Interviewer: What chemical problem does this site pose?

Designer: The target is an SRPBCC domain-containing protein from Verminephrobacter aporrectodeae. Its site combines oily leucines, a proline and a tryptophan with histidines and positively charged side chains. A binder has to cover the nonpolar surface without stranding the polar groups, and here we start from a 70-residue helical minibinder. The structures are computed, and every effect on binding is a prediction model's presumably sensible guess rather than a measurement.

Interviewer: The target sequence is: MTKKITTRIQMDAPVNDVWAVLADFANYPSWNPFIVEISGQCTLGASLRIAVILQPPKRQTFEATLLTLVPAQSLAWRGSWKGSTWLFCGLHQFDLRSLPNARTELTHSETFSGLLSAPIFHSIRHDTERGFGAMNAALERHLCASST

The starting binder is: SDEEELEGLMRKYAELTEAYEDVAEQIDESRGDGDEEYKRRLRERLAELLEKMLEYIGKIMAVRARIAAQ

Predicted starting complex, target first:
Amino acid sequence: MTKKITTRIQMDAPVNDVWAVLADFANYPSWNPFIVEISGQCTLGASLRIAVILQPPKRQTFEATLLTLVPAQSLAWRGSWKGSTWLFCGLHQFDLRSLPNARTELTHSETFSGLLSAPIFHSIRHDTERGFGAMNAALERHLCASST
Amino acid sequence: SDEEELEGLMRKYAELTEAYEDVAEQIDESRGDGDEEYKRRLRERLAELLEKMLEYIGKIMAVRARIAAQ
């Protein structure tokens, strides 16, 4: 019983620049309106504490494990409720593809799993889609400002 | 056996989840103009399904705990 949200954006920035921003967890509060904080090391298998604003101004915090770390290609972490992936978990993924003319395509997705995934997905789907859109746009703006 | 009980509970739970998803999709399709009584009935059905799903989760967790204690 798997539910997925996928968004895509193309950015006028080289893939290594996009990666550098996504992998710099300490700097998320300065640009990211959705994922407002990530505490922990950007290393494979690391325990992370992640704060999101799903419905402003409410801040929600959860723990996650960094599962995928392939430079300039893929970053993913899995969050769960109280360590129980069986009840509810989300796999948050960023996938990058280099495009001609020093551009990048970001595929930004989350897959929801567990026994409670259907009702939780139903309750948060629209807010999550909005948050992903806001984050994707903010990332593009951040990269554009940096390249001027 | 506990394993057979768990399998039966999970099968029933999958049926409840499918029904929940069907009603949730109908709610999404009825956004915008429409019959408020119909929308109310759909939300009531969704709440009933969720209540049943939570009851089954409780039963599933209890059986899983018994299996883990063996």

Each candidate is compared with the reference, the best design up to that point. What does p.Glu21Ala do?

Designer: Predicted affinity falls sharply. Glu21, on the binder's first helix, forms a salt bridge with target Lys3 and touches Ala118. With alanine, the model cannot place the binder reliably. I infer that the charge pair helps anchor the helix.

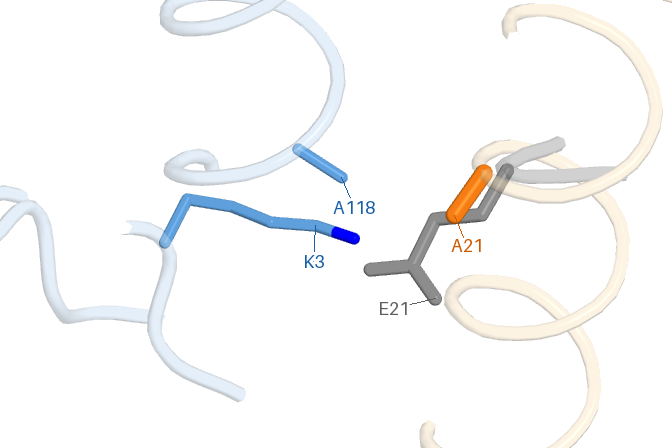
The p.Glu21Ala mutation beside target Lys3 and Ala118, with the old side chain gray, the new one orange and target residues blue. The close-ups each come from a single predicted structure, whose polar contacts are dashed; the text goes by what most predictions agree on, which may be fewer bonds.

Interviewer: And its neighbour, p.Tyr20Phe?

Designer: That is a predicted gain, and it becomes the reference. Both rings lie against target Ala118, Pro119 and His122, so the contacts don't explain the difference. Tyrosine's hydroxyl makes no hydrogen bond to the target, and removing it may spare the cost of burying a polar group.

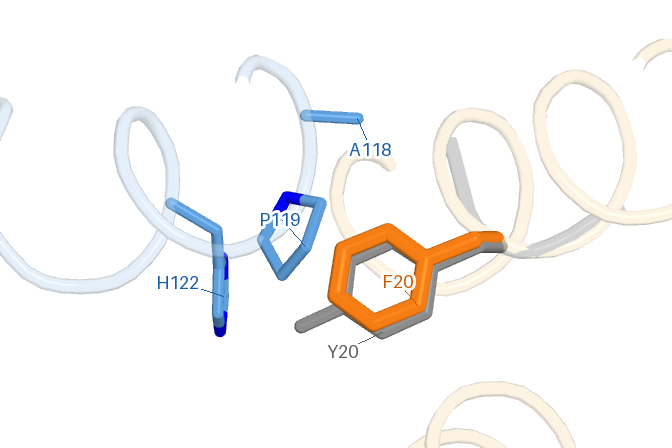
The p.Tyr20Phe mutation with target Ala118, Pro119 and His122.

Interviewer: What happens with p.Arg64Ile?

Designer: The modelled interface deteriorates badly. Arg64, on the second helix, rests against target Trp86, and isoleucine still touches that ring. Arginine's long chain and flat, charged tip can suit an aromatic face, which a short, branched side chain may cover poorly.

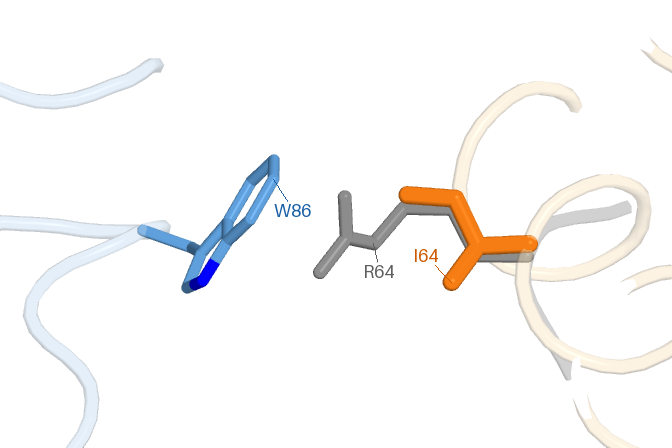
The p.Arg64Ile mutation with target Trp86.

Interviewer: How about p.Met53Ile?

Designer: It brings a large predicted loss. Met53 reaches from the second helix to target Pro119, whereas isoleucine keeps no consistent hold on the target. Both are hydrophobic, so the likely issue is shape: isoleucine branches near the backbone and has less reach.

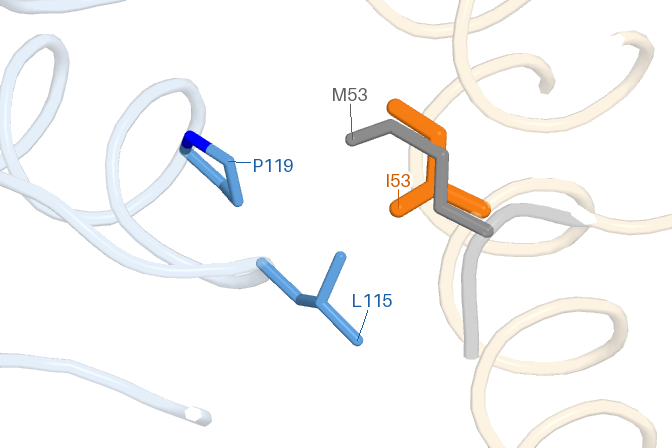
The p.Met53Ile mutation with target Leu115 and Pro119.

Interviewer: What does p.Tyr13Phe change?

Designer: It is predicted to be harmless but no better, so tyrosine stays. Tyr13, on the first helix, touches target Met1 and Leu115 and hydrogen-bonds to the Leu115 backbone. Phenylalanine retains only the nonpolar contact with Leu115, while binder Glu21 picks up Met1. The hydrogen bond appears dispensable.

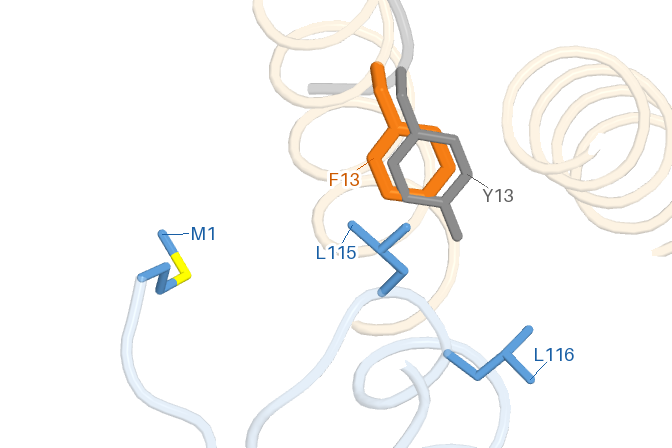
The p.Tyr13Phe mutation with target Met1, Leu115 and Leu116.

Interviewer: How does p.Ala24Gln fare?

Designer: Predicted affinity decreases. Glutamine touches target His122 from the first helix, as alanine does, but binder Phe20 and Leu46 both lose that histidine. The salt bridge from binder Asp28 to target Arg125 goes too. The longer side chain seems to disturb its neighbours.

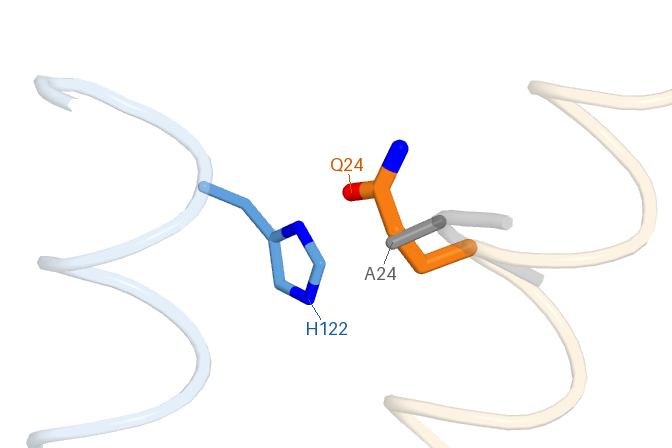
The p.Ala24Gln mutation with target His122.

Interviewer: And p.Tyr13Trp?

Designer: Predicted affinity holds level, and the reference stands. Tryptophan keeps the contact with target Leu115 and the hydrogen bond to its backbone, though Met1 drops away and binder Ile60 leaves target Trp86. All three aromatic residues meet Leu115, which may be what this position mainly needs.

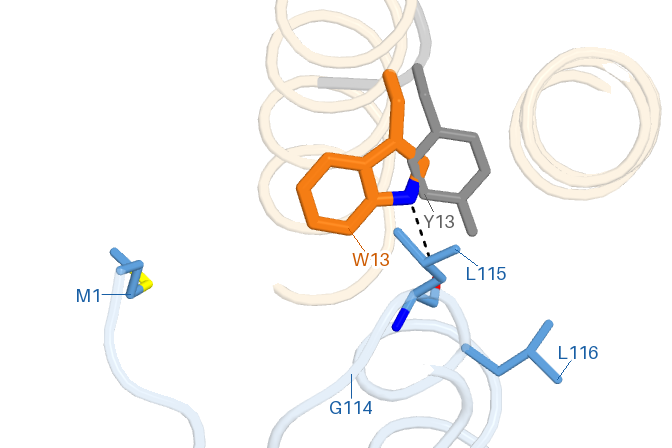
The p.Tyr13Trp mutation with target Met1, Gly114, Leu115 and Leu116.

Interviewer: What about p.Phe20Trp?

Designer: This one is predicted to be harmful. Tryptophan still meets target Ala118, Pro119 and His122, but binder Leu46 loses His122. Binder Asp28 also trades its salt bridge with Arg125 for a hydrogen bond to His122. The double ring probably crowds a space that phenylalanine fills adequately.

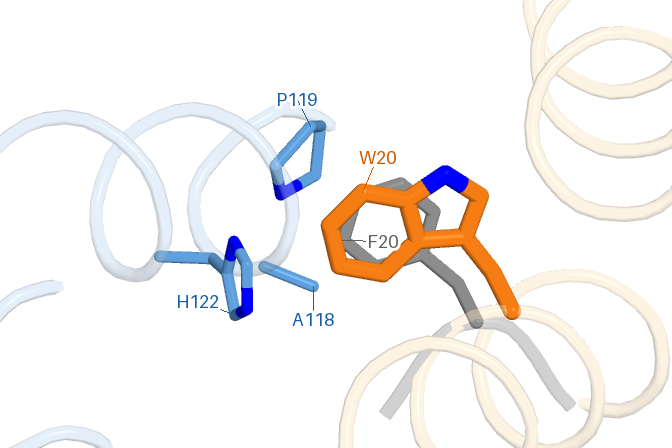
The p.Phe20Trp mutation with target Ala118, Pro119 and His122.

Interviewer: Where does p.Arg64Met land?

Designer: It is a predicted loss, though milder than with isoleucine. Methionine also keeps the contact with target Trp86, so contact alone cannot separate the three. My inference is that a long, flexible chain recovers part of the fit, while arginine's positive tip adds an attraction to the ring.

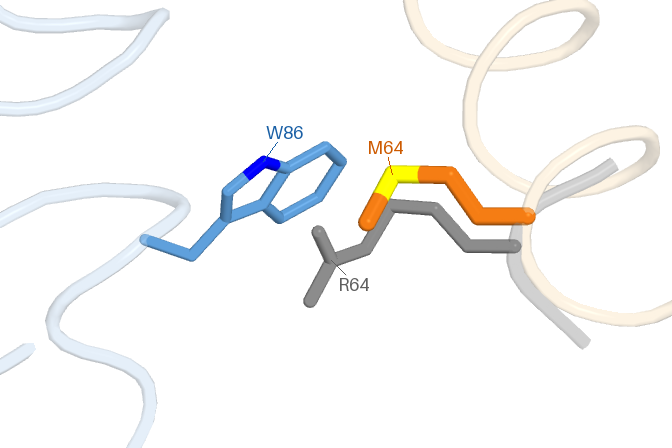
The p.Arg64Met mutation with target Trp86.

Interviewer: What follows from p.Glu21Arg?

Designer: Predicted affinity decreases steeply. Arginine touches target Lys3, but that puts two positive charges together where there was a salt bridge, and the Ala118 contact disappears. Taken with the alanine result, this suggests a need for negative charge here.

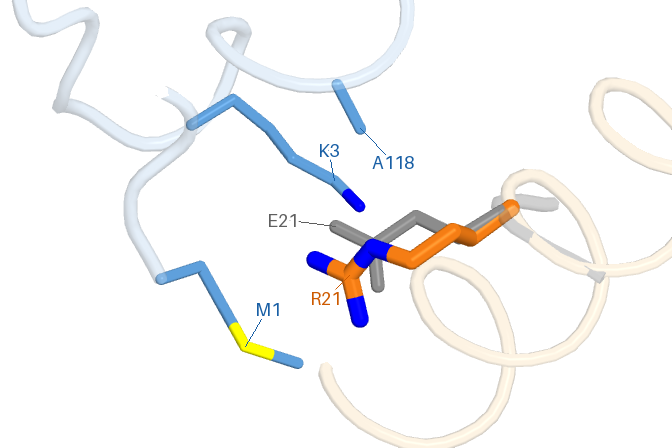
The p.Glu21Arg mutation with target Met1, Lys3 and Ala118.

Interviewer: And p.Met61Asn?

Designer: The modelled interface is about as good as before, so the mutation isn't kept. Met61, on the second helix, touches target Trp86 and Leu87, while asparagine reaches only Trp86. Apparently the Leu87 contact contributes little.

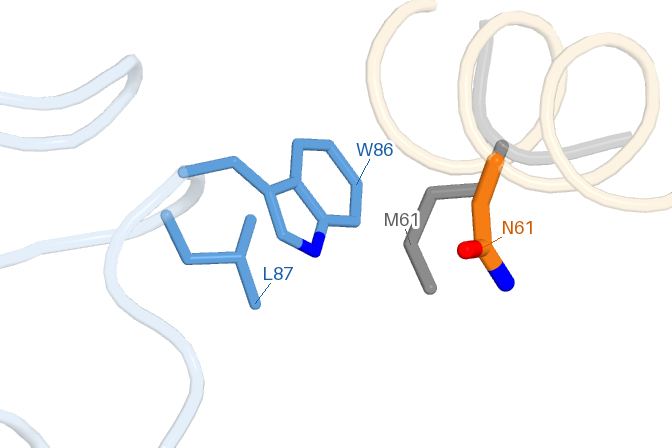
The p.Met61Asn mutation with target Trp86 and Leu87.

Interviewer: How does p.Ala24His compare?

Designer: It is predicted to be harmless, without displacing the reference. The new histidine meets target His122, which binder Leu46 loses. Binder Glu21 gives up Ala118 but gains a hydrogen bond to His122, and binder Ile60 gains Leu115. These exchanges may cancel, so size alone doesn't decide position 24.

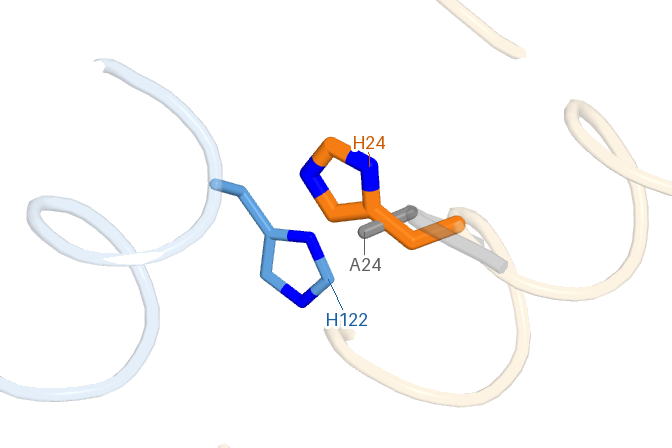
The p.Ala24His mutation with target His122.

Interviewer: What is the effect of p.Leu50Ile?

Designer: Predicted affinity falls. Leu50, on the second helix, sits against target Pro119, and its isomer makes no dependable contact. The bridge from binder Asp28 to target Arg125 is also lost. As at position 53, branching close to the backbone seems poorly suited to reaching the proline.

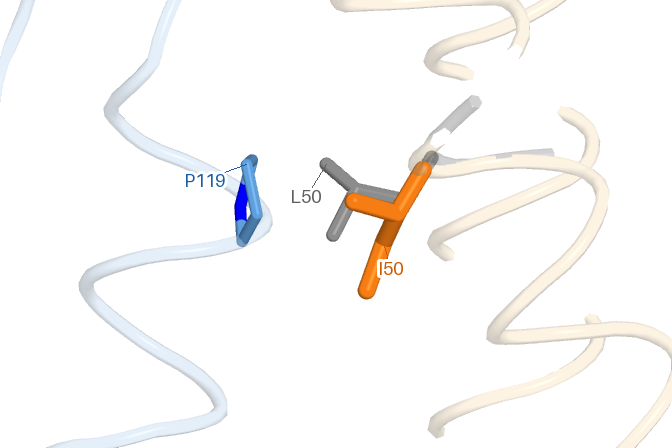
The p.Leu50Ile mutation with target Pro119.

Interviewer: What about p.Met61Ala?

Designer: The modelled interface improves, and this is the new reference, alongside Phe20. Alanine keeps target Trp86 and gives up Leu87, while binder Ile60 shifts from Trp86 to Leu115. Asparagine also gives up Leu87 without a gain, so that isn't the explanation. Alanine's small size and preference for helices may let this segment settle better.

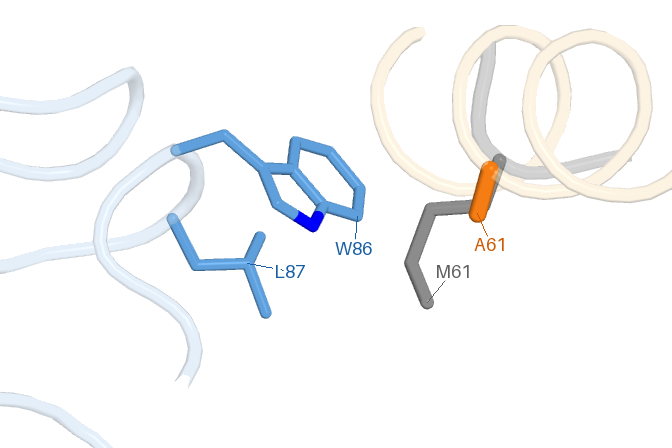
The p.Met61Ala mutation with target Trp86 and Leu87.

Interviewer: And p.Ala24Met?

Designer: That is predicted to be harmful. Methionine keeps target His122, but binder Leu46 loses it and binder Glu21 loses Ala118, although Ile60 regains Trp86. Histidine causes the same two losses at no net predicted cost, perhaps because it brings a compensating hydrogen bond from Glu21, which neither methionine nor glutamine does.

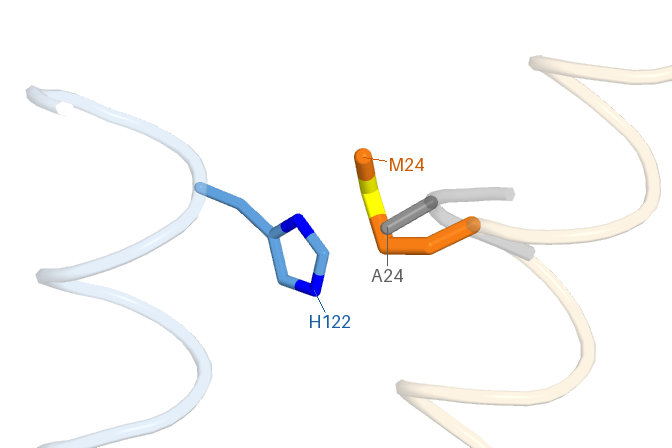
The p.Ala24Met mutation with target His122.

Interviewer: How does p.Thr17Asn do?

Designer: Predicted affinity increases, so Asn17 joins Phe20 and Ala61 in the reference. Thr17, on the first helix, only grazes target Met1 and Ala118. Asparagine makes a definite contact with Met1, and binder Ile60 returns to Trp86. No new hydrogen bond to the target appears, so a closer fit is the likelier reason.

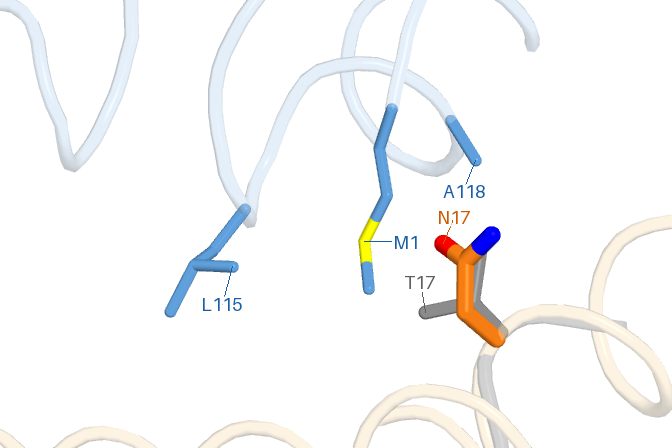
The p.Thr17Asn mutation with target Met1, Leu115 and Ala118.

Interviewer: What comes of p.Met53Trp?

Designer: A severe predicted loss. Methionine lies against target Pro119, but with tryptophan the model finds no convincing arrangement of the complex. There are no reliable new contacts to interpret. Since isoleucine also fares badly, I suspect this space calls for a slender, flexible chain.

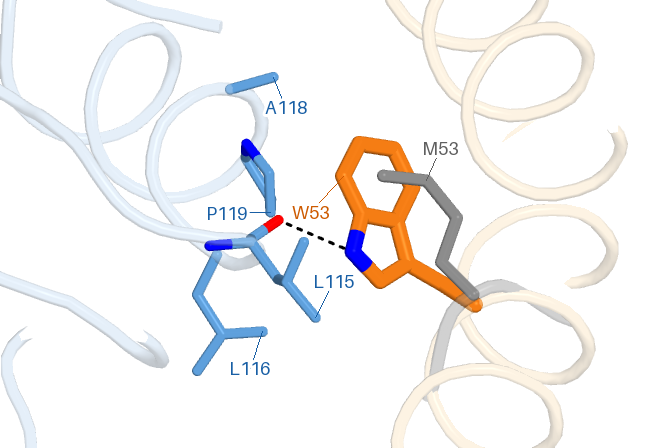
The p.Met53Trp mutation with target Leu115, Leu116, Ala118 and Pro119.

Interviewer: And p.Ile57Trp?

Designer: Predicted affinity falls drastically. Ile57, on the second helix, nestles against target Leu115 and Leu116. With tryptophan, the binder's placement becomes uncertain, presumably because the large, rigid ring cannot fit against those leucines.

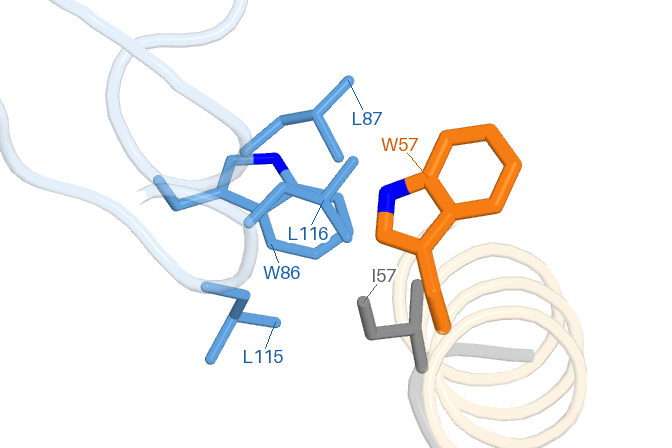
The p.Ile57Trp mutation with target Trp86, Leu87, Leu115 and Leu116.

Interviewer: Which design comes out best overall?

Designer: The one combining p.Thr17Asn, p.Tyr20Phe and p.Met61Ala. It shows a large predicted gain over the start, and the model is confident of its interface.

Its sequence is: SDEEELEGLMRKYAELNEAFEDVAEQIDESRGDGDEEYKRRLRERLAELLEKMLEYIGKIAAVRARIAAQ

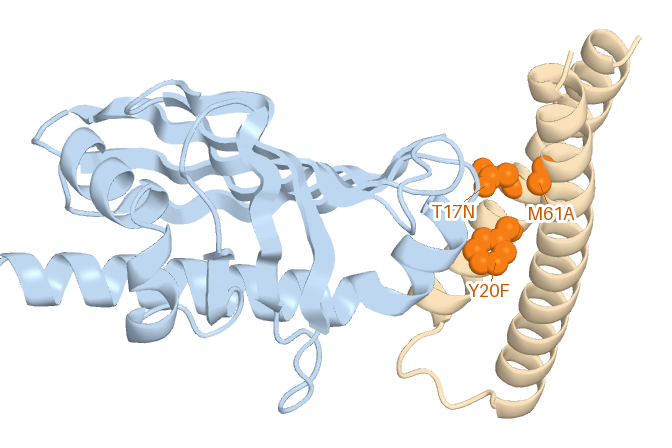
The final complex, with the target pale blue, the binder pale orange and the side chains that differ from the start as orange spheres.

Interviewer: So what does this target want from a binder?

Designer: The predictions favor a closely fitted nonpolar centre with charged groups around it. Target Pro119 is covered by binder Phe20, Leu50 and Met53, where the preferred side chains are a plain phenyl ring, a leucine and a flexible methionine. Target Leu115 is met by binder Met10, Tyr13, Ile57 and Ile60. Position 13 accepts any of the three aromatics tried, while position 57 does far better with isoleucine than with tryptophan.

Around that centre, they favor an acidic residue at binder position 21 facing target Lys3, and asparagine at 17 beside Met1. Target Trp86 is best served by arginine at 64 and a small alanine at 61. Alanine at 24 leaves binder Leu46 in touch with target His122, though histidine is tolerated there. Binder Asp28 pairs with target Arg125 and binder Arg31 hydrogen-bonds to His126, but neither is tested directly.

The predictions argue against removing or reversing the charge at binder position 21, tryptophan at 20, 53 or 57, isoleucine at 50 or 53, glutamine or methionine at 24, and a purely hydrophobic replacement for Arg64.